Interviewer: What is the target, and where is the site?

Designer: It is a DUF3006 domain-containing protein from Bacillota. The site spans strands, an acidic loop and a helical stretch. Nothing here comes from an assay: structures and binding effects alike are computed predictions.

Interviewer: The target sequence is: MKGIIDRFEENFAIIELEDKKMINIDKNIIPKKAKEGDVINIEGDIITLNEKERERLKKEIDELTEDMWKE

The starting nanobody, numbered sequentially along its chain, is: QVQLQESGGGLVQAGGSLRLSCAASGYTVSNNVNGWYRQAPGKEREFVAAIYDSGTTDYADSVKGRFTISRDNAKNTVYLQMNSLKPEDTAVYYCAAIRRRWSGPKTYWGQGTQVTVSS

Here is the predicted structure of the unmutated complex.
Amino acid sequence: MKGIIDRFEENFAIIELEDKKMINIDKNIIPKKAKEGDVINIEGDIITLNEKERERLKKEIDELTEDMWKE
Amino acid sequence: QVQLQESGGGLVQAGGSLRLSCAASGYTVSNNVNGWYRQAPGKEREFVAAIYDSGTTDYADSVKGRFTISRDNAKNTVYLQMNSLKPEDTAVYYCAAIRRRWSGPKTYWGQGTQVTVSS
Repeated sequence: MKGIIDRFEENFAIIELEDKKMINIDKNIIPKKAKEGDVINIEGDIITLNEKERERLKKEIDELTEDMWKE
Repeated sequence: QVQLQESGGGLVQAGGSLRLSCAASGYTVSNNVNGWYRQAPGKEREFVAAIYDSGTTDYADSVKGRFTISRDNAKNTVYLQMNSLKPEDTAVYYCAAIRRRWSGPKTYWGQGTQVTVSS
């Protein structure tokens, strides 16, 4: 399954799943280079980065920013 | 929870300067898009400035050259330096953050801080 890293807390990361449920994942099993807004693949205890989905969401943010200009 | 708290607004004479601060919690400023909007009485809210996660900045034409957006990642805070202020800059200034979500990008807003520029 996939999720977005919503934020990091003291001992865990809060992840938004594709069905919009929020779960906690232990920081220790998340790749150390992972940042807020990164998309992760979740397969049991195996957590990997999903660069394609990260890039797609980044483009959507850029589009929203242009819409903010359209006053 | 995402919280944005603006400060630094007030009354200033034309030609003066103010620095607005936006203390952020519940997300990391340097990993997201942050910006400033403003709304004057009887007018639509308008874009002022943005700073992207890359560090790239963008400005509305009306403020370009006078306003500077910046951030302090250690303090998780976004700033707006406003120089050469004009009465037309009088407005409530809102801090904003854009974060990636499955349903698409989501914008979070602060409560606003009043800036009043007198002639």

Is V33P/R100A tolerated without loss of affinity?

Designer: Yes, and predicted affinity even improves greatly. In CDR3, R100 sits against target K58, a like charge; alanine removes that pairing and rests on target L57. In CDR1, V33 only grazes target T65, whereas proline packs against target I61. Charge relief and packing may both help. This becomes the running best.

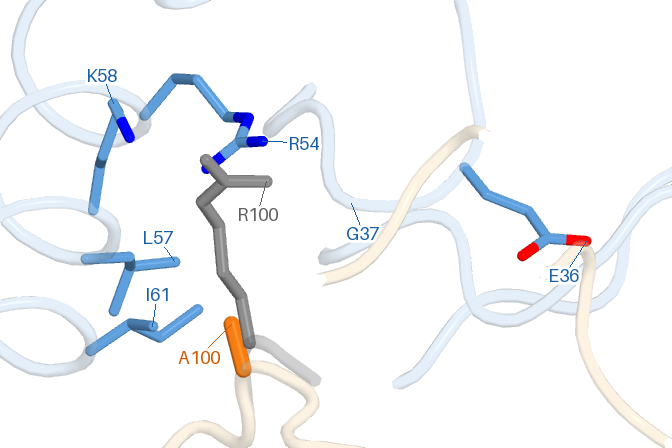
R100A near target L57, K58 and I61, with the old side chain gray, the new one orange and target residues blue. Here and below, any dashes link polar atoms that lie close in one sampled model; the description keeps to bonds found in a majority of the models.

Interviewer: Is D53L/I98L likely to harm binding?

Designer: Yes, it is predicted to be very harmful. In CDR2, L53 gains contacts with target K58, I61 and D62 but gives up a negative charge near that lysine. In CDR3, residue 98 shifts from target I61 and L64 to T65, M68 and W69. Contacts elsewhere are lost, suggesting a disturbed fit.

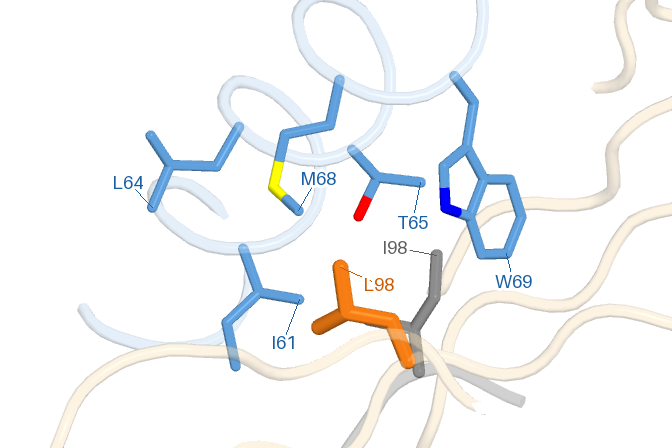
I98L among target I61, L64, T65, M68 and W69.

Interviewer: Would G26Q/T28R make a stronger or weaker binder?

Designer: Weaker than the running best, by prediction. In CDR1, Q26 reaches target R7, but R28 merely leans on target E36, which threonine hydrogen-bonds through both backbone and side chain. Arginine may be too bulky here.

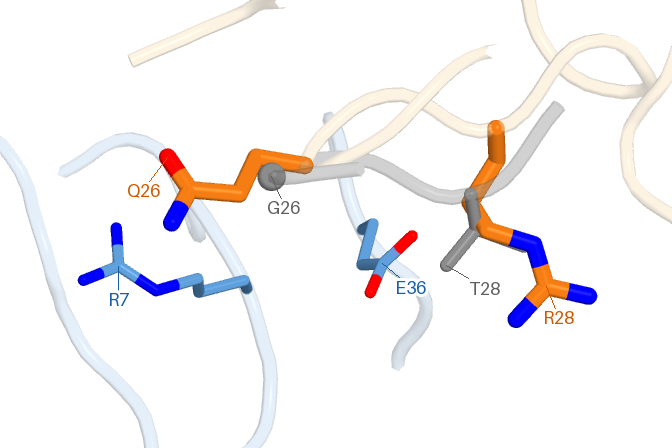
G26Q/T28R beside target R7 and E36.

Interviewer: Is G26S/T28K tolerated?

Designer: No, predicted affinity falls. S26, like glycine, hardly meets target R7. K28 keeps the backbone hydrogen bond to target E36 but trades the side-chain one for packing. A long, positive side chain again makes no salt bridge.

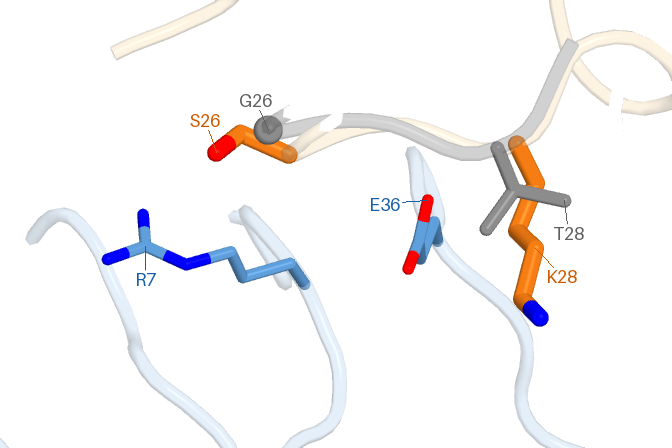
G26S/T28K beside target R7 and E36.

Interviewer: Is G104N likely to be harmful?

Designer: Yes, severely, according to the prediction. This CDR3 glycine only brushes target E60. The mutant cannot be placed reliably, so contacts offer no explanation; perhaps the loop needs glycine's backbone freedom.

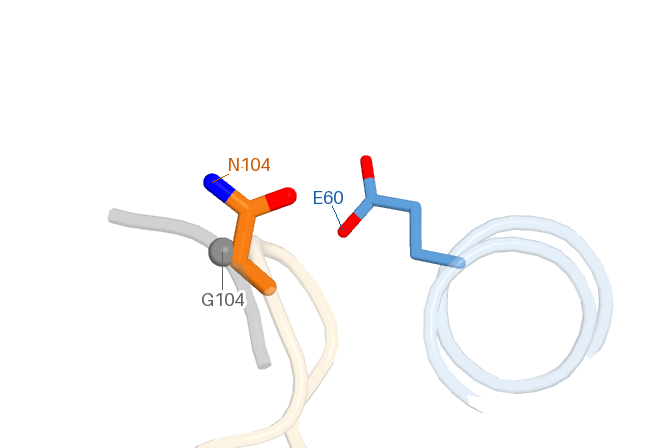
G104N, laid onto the earlier design's pose, near target E60.

Interviewer: With N31Y, would you call the binder stronger or weaker?

Designer: Stronger, as modelled. The CDR1 asparagine contacts only target E36, while tyrosine's broad ring covers both K35 and E36. Binder R99 also gains a salt bridge to target E36, plausibly securing this loop. The mutation is carried forward.

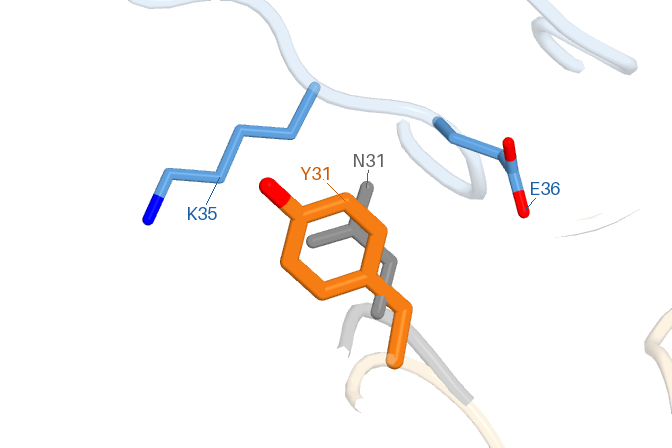
N31Y beside target K35 and E36.

Interviewer: Is Y27G/P33A/D53E/S103G tolerated without losing affinity?

Designer: No, computed affinity drops. A33 loses proline's packing on target I61 and T65, and the longer acid at binder 53 switches its salt bridge from target K58 to R54. Binder positions 27 and 103 make little contact either way. Binder R99 also loses its bridge to target D6, so the blame is hard to assign.

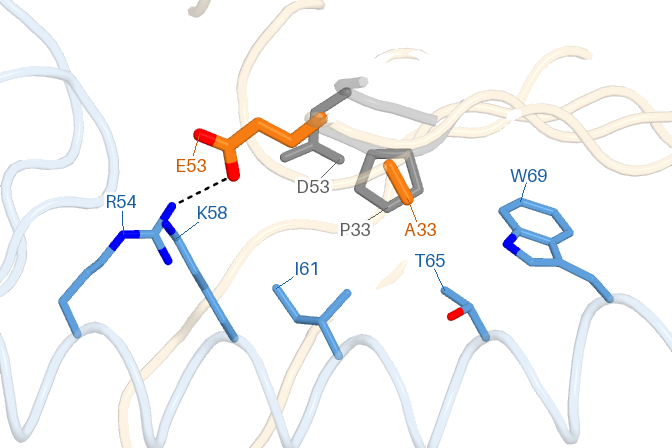
P33A/D53E near target R54, K58, I61 and T65.

Interviewer: Would P33I/R101G harm binding?

Designer: Yes, the predicted loss is large. I33 keeps target T65 but loses I61. In CDR3, glycine removes R101's salt bridges to target D6 and E16. Losing that charge pairing probably hurts, though the two mutations are not separated.

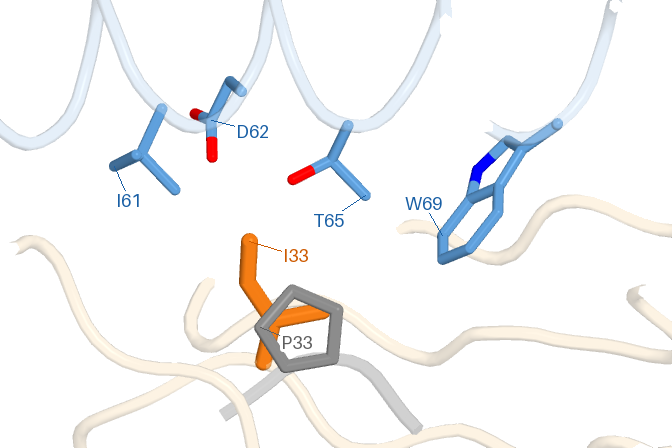
P33I near target I61, D62, T65 and W69.

Interviewer: Does N32R/R101K give a stronger or weaker binder?

Designer: Much weaker, in the prediction. CDR1 residue 32 goes from grazing target E36 to a salt bridge with it, but binder R99 loses its own. K101 bridges target D6 but no longer E16; arginine's broader head may suit that spot better.

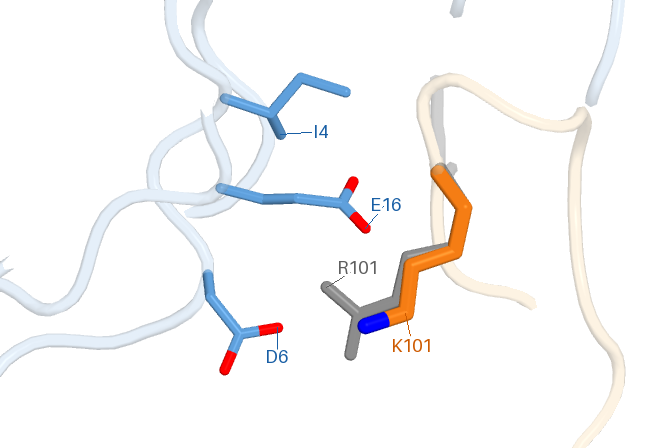
R101K beside target I4, D6 and E16.

Interviewer: Does affinity survive Y52D/D58N?

Designer: Yes, and it is predicted to improve. In CDR2, D52 still touches target W69, but gives up tyrosine's hydrogen bond to it and packing on target T65. Binder residue 58, previously without steady contact, now skims target W69 and E71. These contacts don't explain the gain, but this becomes the running best.

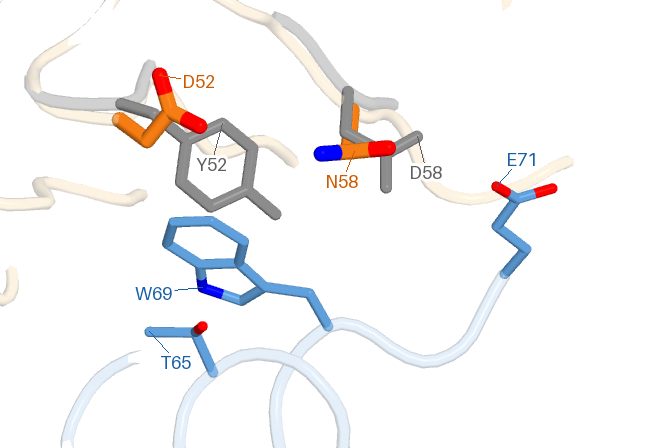
Y52D/D58N near target T65, W69 and E71.

Interviewer: Is T28S/N34H/I98V/T107V likely to be harmful?

Designer: No, it is predicted to be beneficial. In CDR3, V107 packs against target M68, which threonine scarcely reaches, and V98 keeps target I61 while exchanging L64 and M68 for T65 and W69. S28 retains only the backbone bond to target E36, and binder residue 34 stays marginal. A better hydrophobic fit is plausible, though no mutation is isolated. All four are kept.

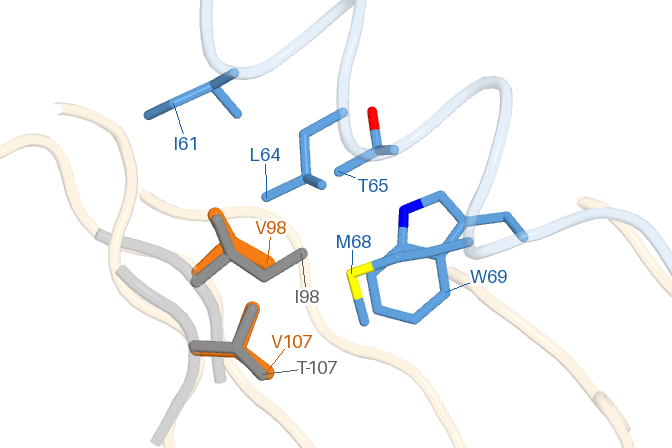
I98V/T107V along target I61, L64, T65, M68 and W69.

Interviewer: Would R99Y be stronger or weaker?

Designer: Far weaker, as computed. This CDR3 arginine bridges target D6 and E36 and hydrogen-bonds to D6's backbone. Uncharged tyrosine loses all of that, only brushing target D6 and I61.

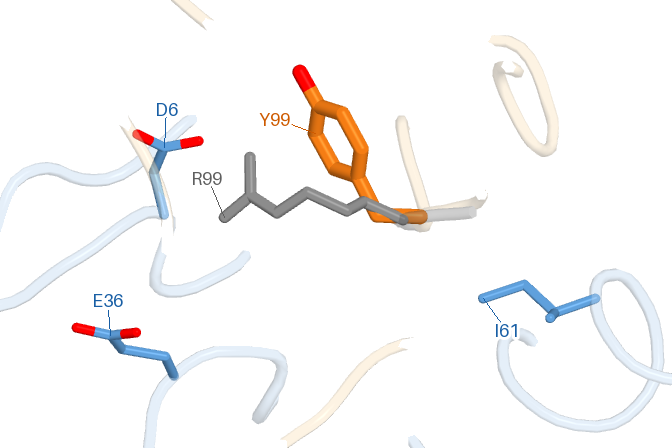
R99Y near target D6, E36 and I61.

Interviewer: Is R99H tolerated?

Designer: No, predicted affinity falls sharply. Histidine loses the same bonds and just grazes target I61. Shorter and mostly neutral, it presumably cannot link the two acids.

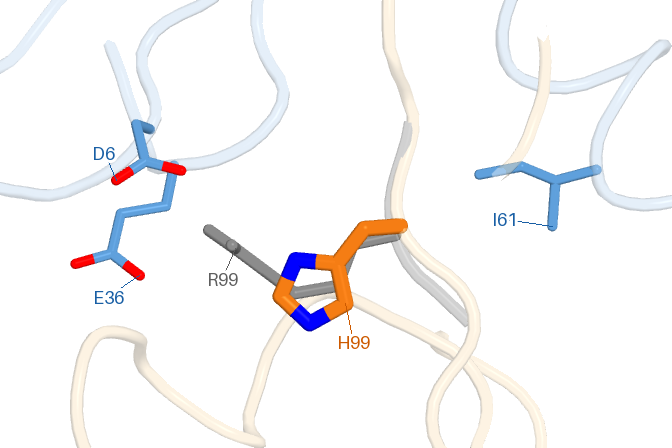
R99H near target D6, E36 and I61.

Interviewer: Is G26Y/P33M/R99N/W102Y likely to hurt binding?

Designer: Yes, a large loss is predicted. N99 forfeits arginine's salt bridges, M33 loses target I61 and T65, and Y26 makes little contact. In CDR3, W102 spreads across the target's strands; the smaller tyrosine loses target K2, K20 and V39, though it gains L57 and a hydrogen bond to target E53. Several losses could contribute.

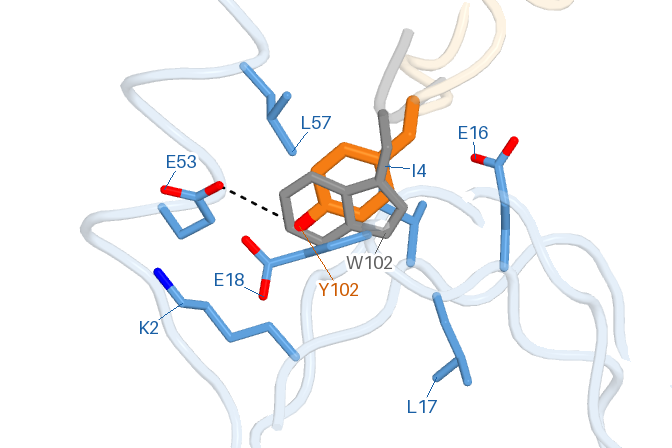
W102Y among target K2, I4, E16, L17, E18, E53 and L57.

Interviewer: Would H34A leave a stronger or weaker binder?

Designer: A much weaker one, by prediction. Both CDR1 side chains hardly reach target W69, so direct contacts don't account for it. Histidine might support the neighbouring binder loops.

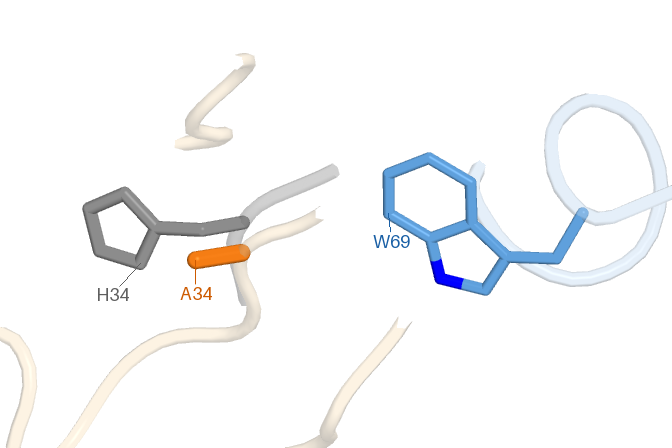
H34A near target W69.

Interviewer: Is R99Q tolerated without loss of affinity?

Designer: No, modelled affinity drops, though less than with tyrosine or histidine. Glutamine loses both salt bridges but hydrogen-bonds to target D6, which may partly compensate.

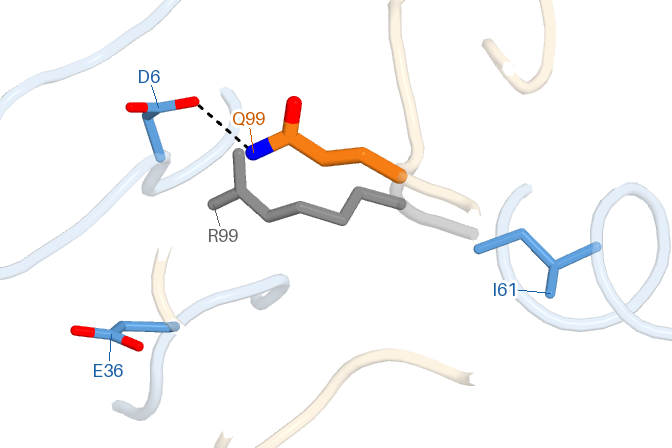
R99Q near target D6, E36 and I61.

Interviewer: Is S28Y/S103I likely to be harmful?

Designer: Yes, binding is predicted to weaken. Y28 keeps the backbone bond to target E36 and adds packing, while CDR3's I103 presses on target K20, which serine only skims. The added contacts don't explain the loss; bulky groups may suit these charged surfaces poorly.

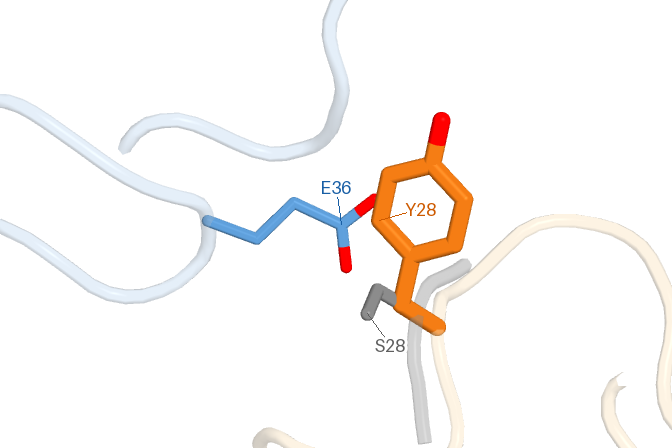
S28Y beside target E36.

Interviewer: Which design is best overall?

Designer: The one carrying T28S/N31Y/V33P/N34H/Y52D/D58N/I98V/R100A/T107V. It is predicted to bind far better than the start, with a confidently modelled interface. Its sequence is: QVQLQESGGGLVQAGGSLRLSCAASGYSVSYNPHGWYRQAPGKEREFVAAIDDSGTTNYADSVKGRFTISRDNAKNTVYLQMNSLKPEDTAVYYCAAVRARWSGPKVYWGQGTQVTVSS

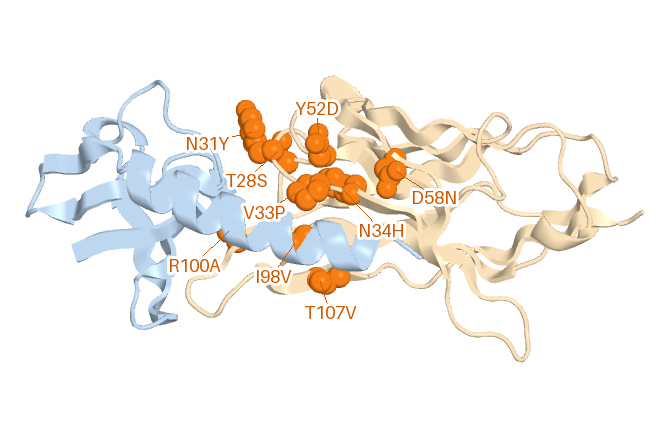
The final complex, with the target pale blue, the binder pale orange and side chains that differ from the start as orange spheres.

Interviewer: What does this target want from a binder?

Designer: The predictions favor arginines facing its acids, most clearly binder R99 between target D6 and E36, and probably R101 by target D6 and E16. They favor aromatic rings at binder 31, over target K35 and E36, and at 102, where tryptophan covers the strands. Along the target's helical stretch, they favor compact nonpolar residues: binder P33, V98, A100, P105 and V107, with framework Y37, F47 and W109 around target M68 and W69. Much of that evidence comes from combined mutations or contacts alone.

They also favor keeping binder H34 and G104 despite their scant contact, and avoiding bulk at binder 28 and, probably, a positive charge beside target K58.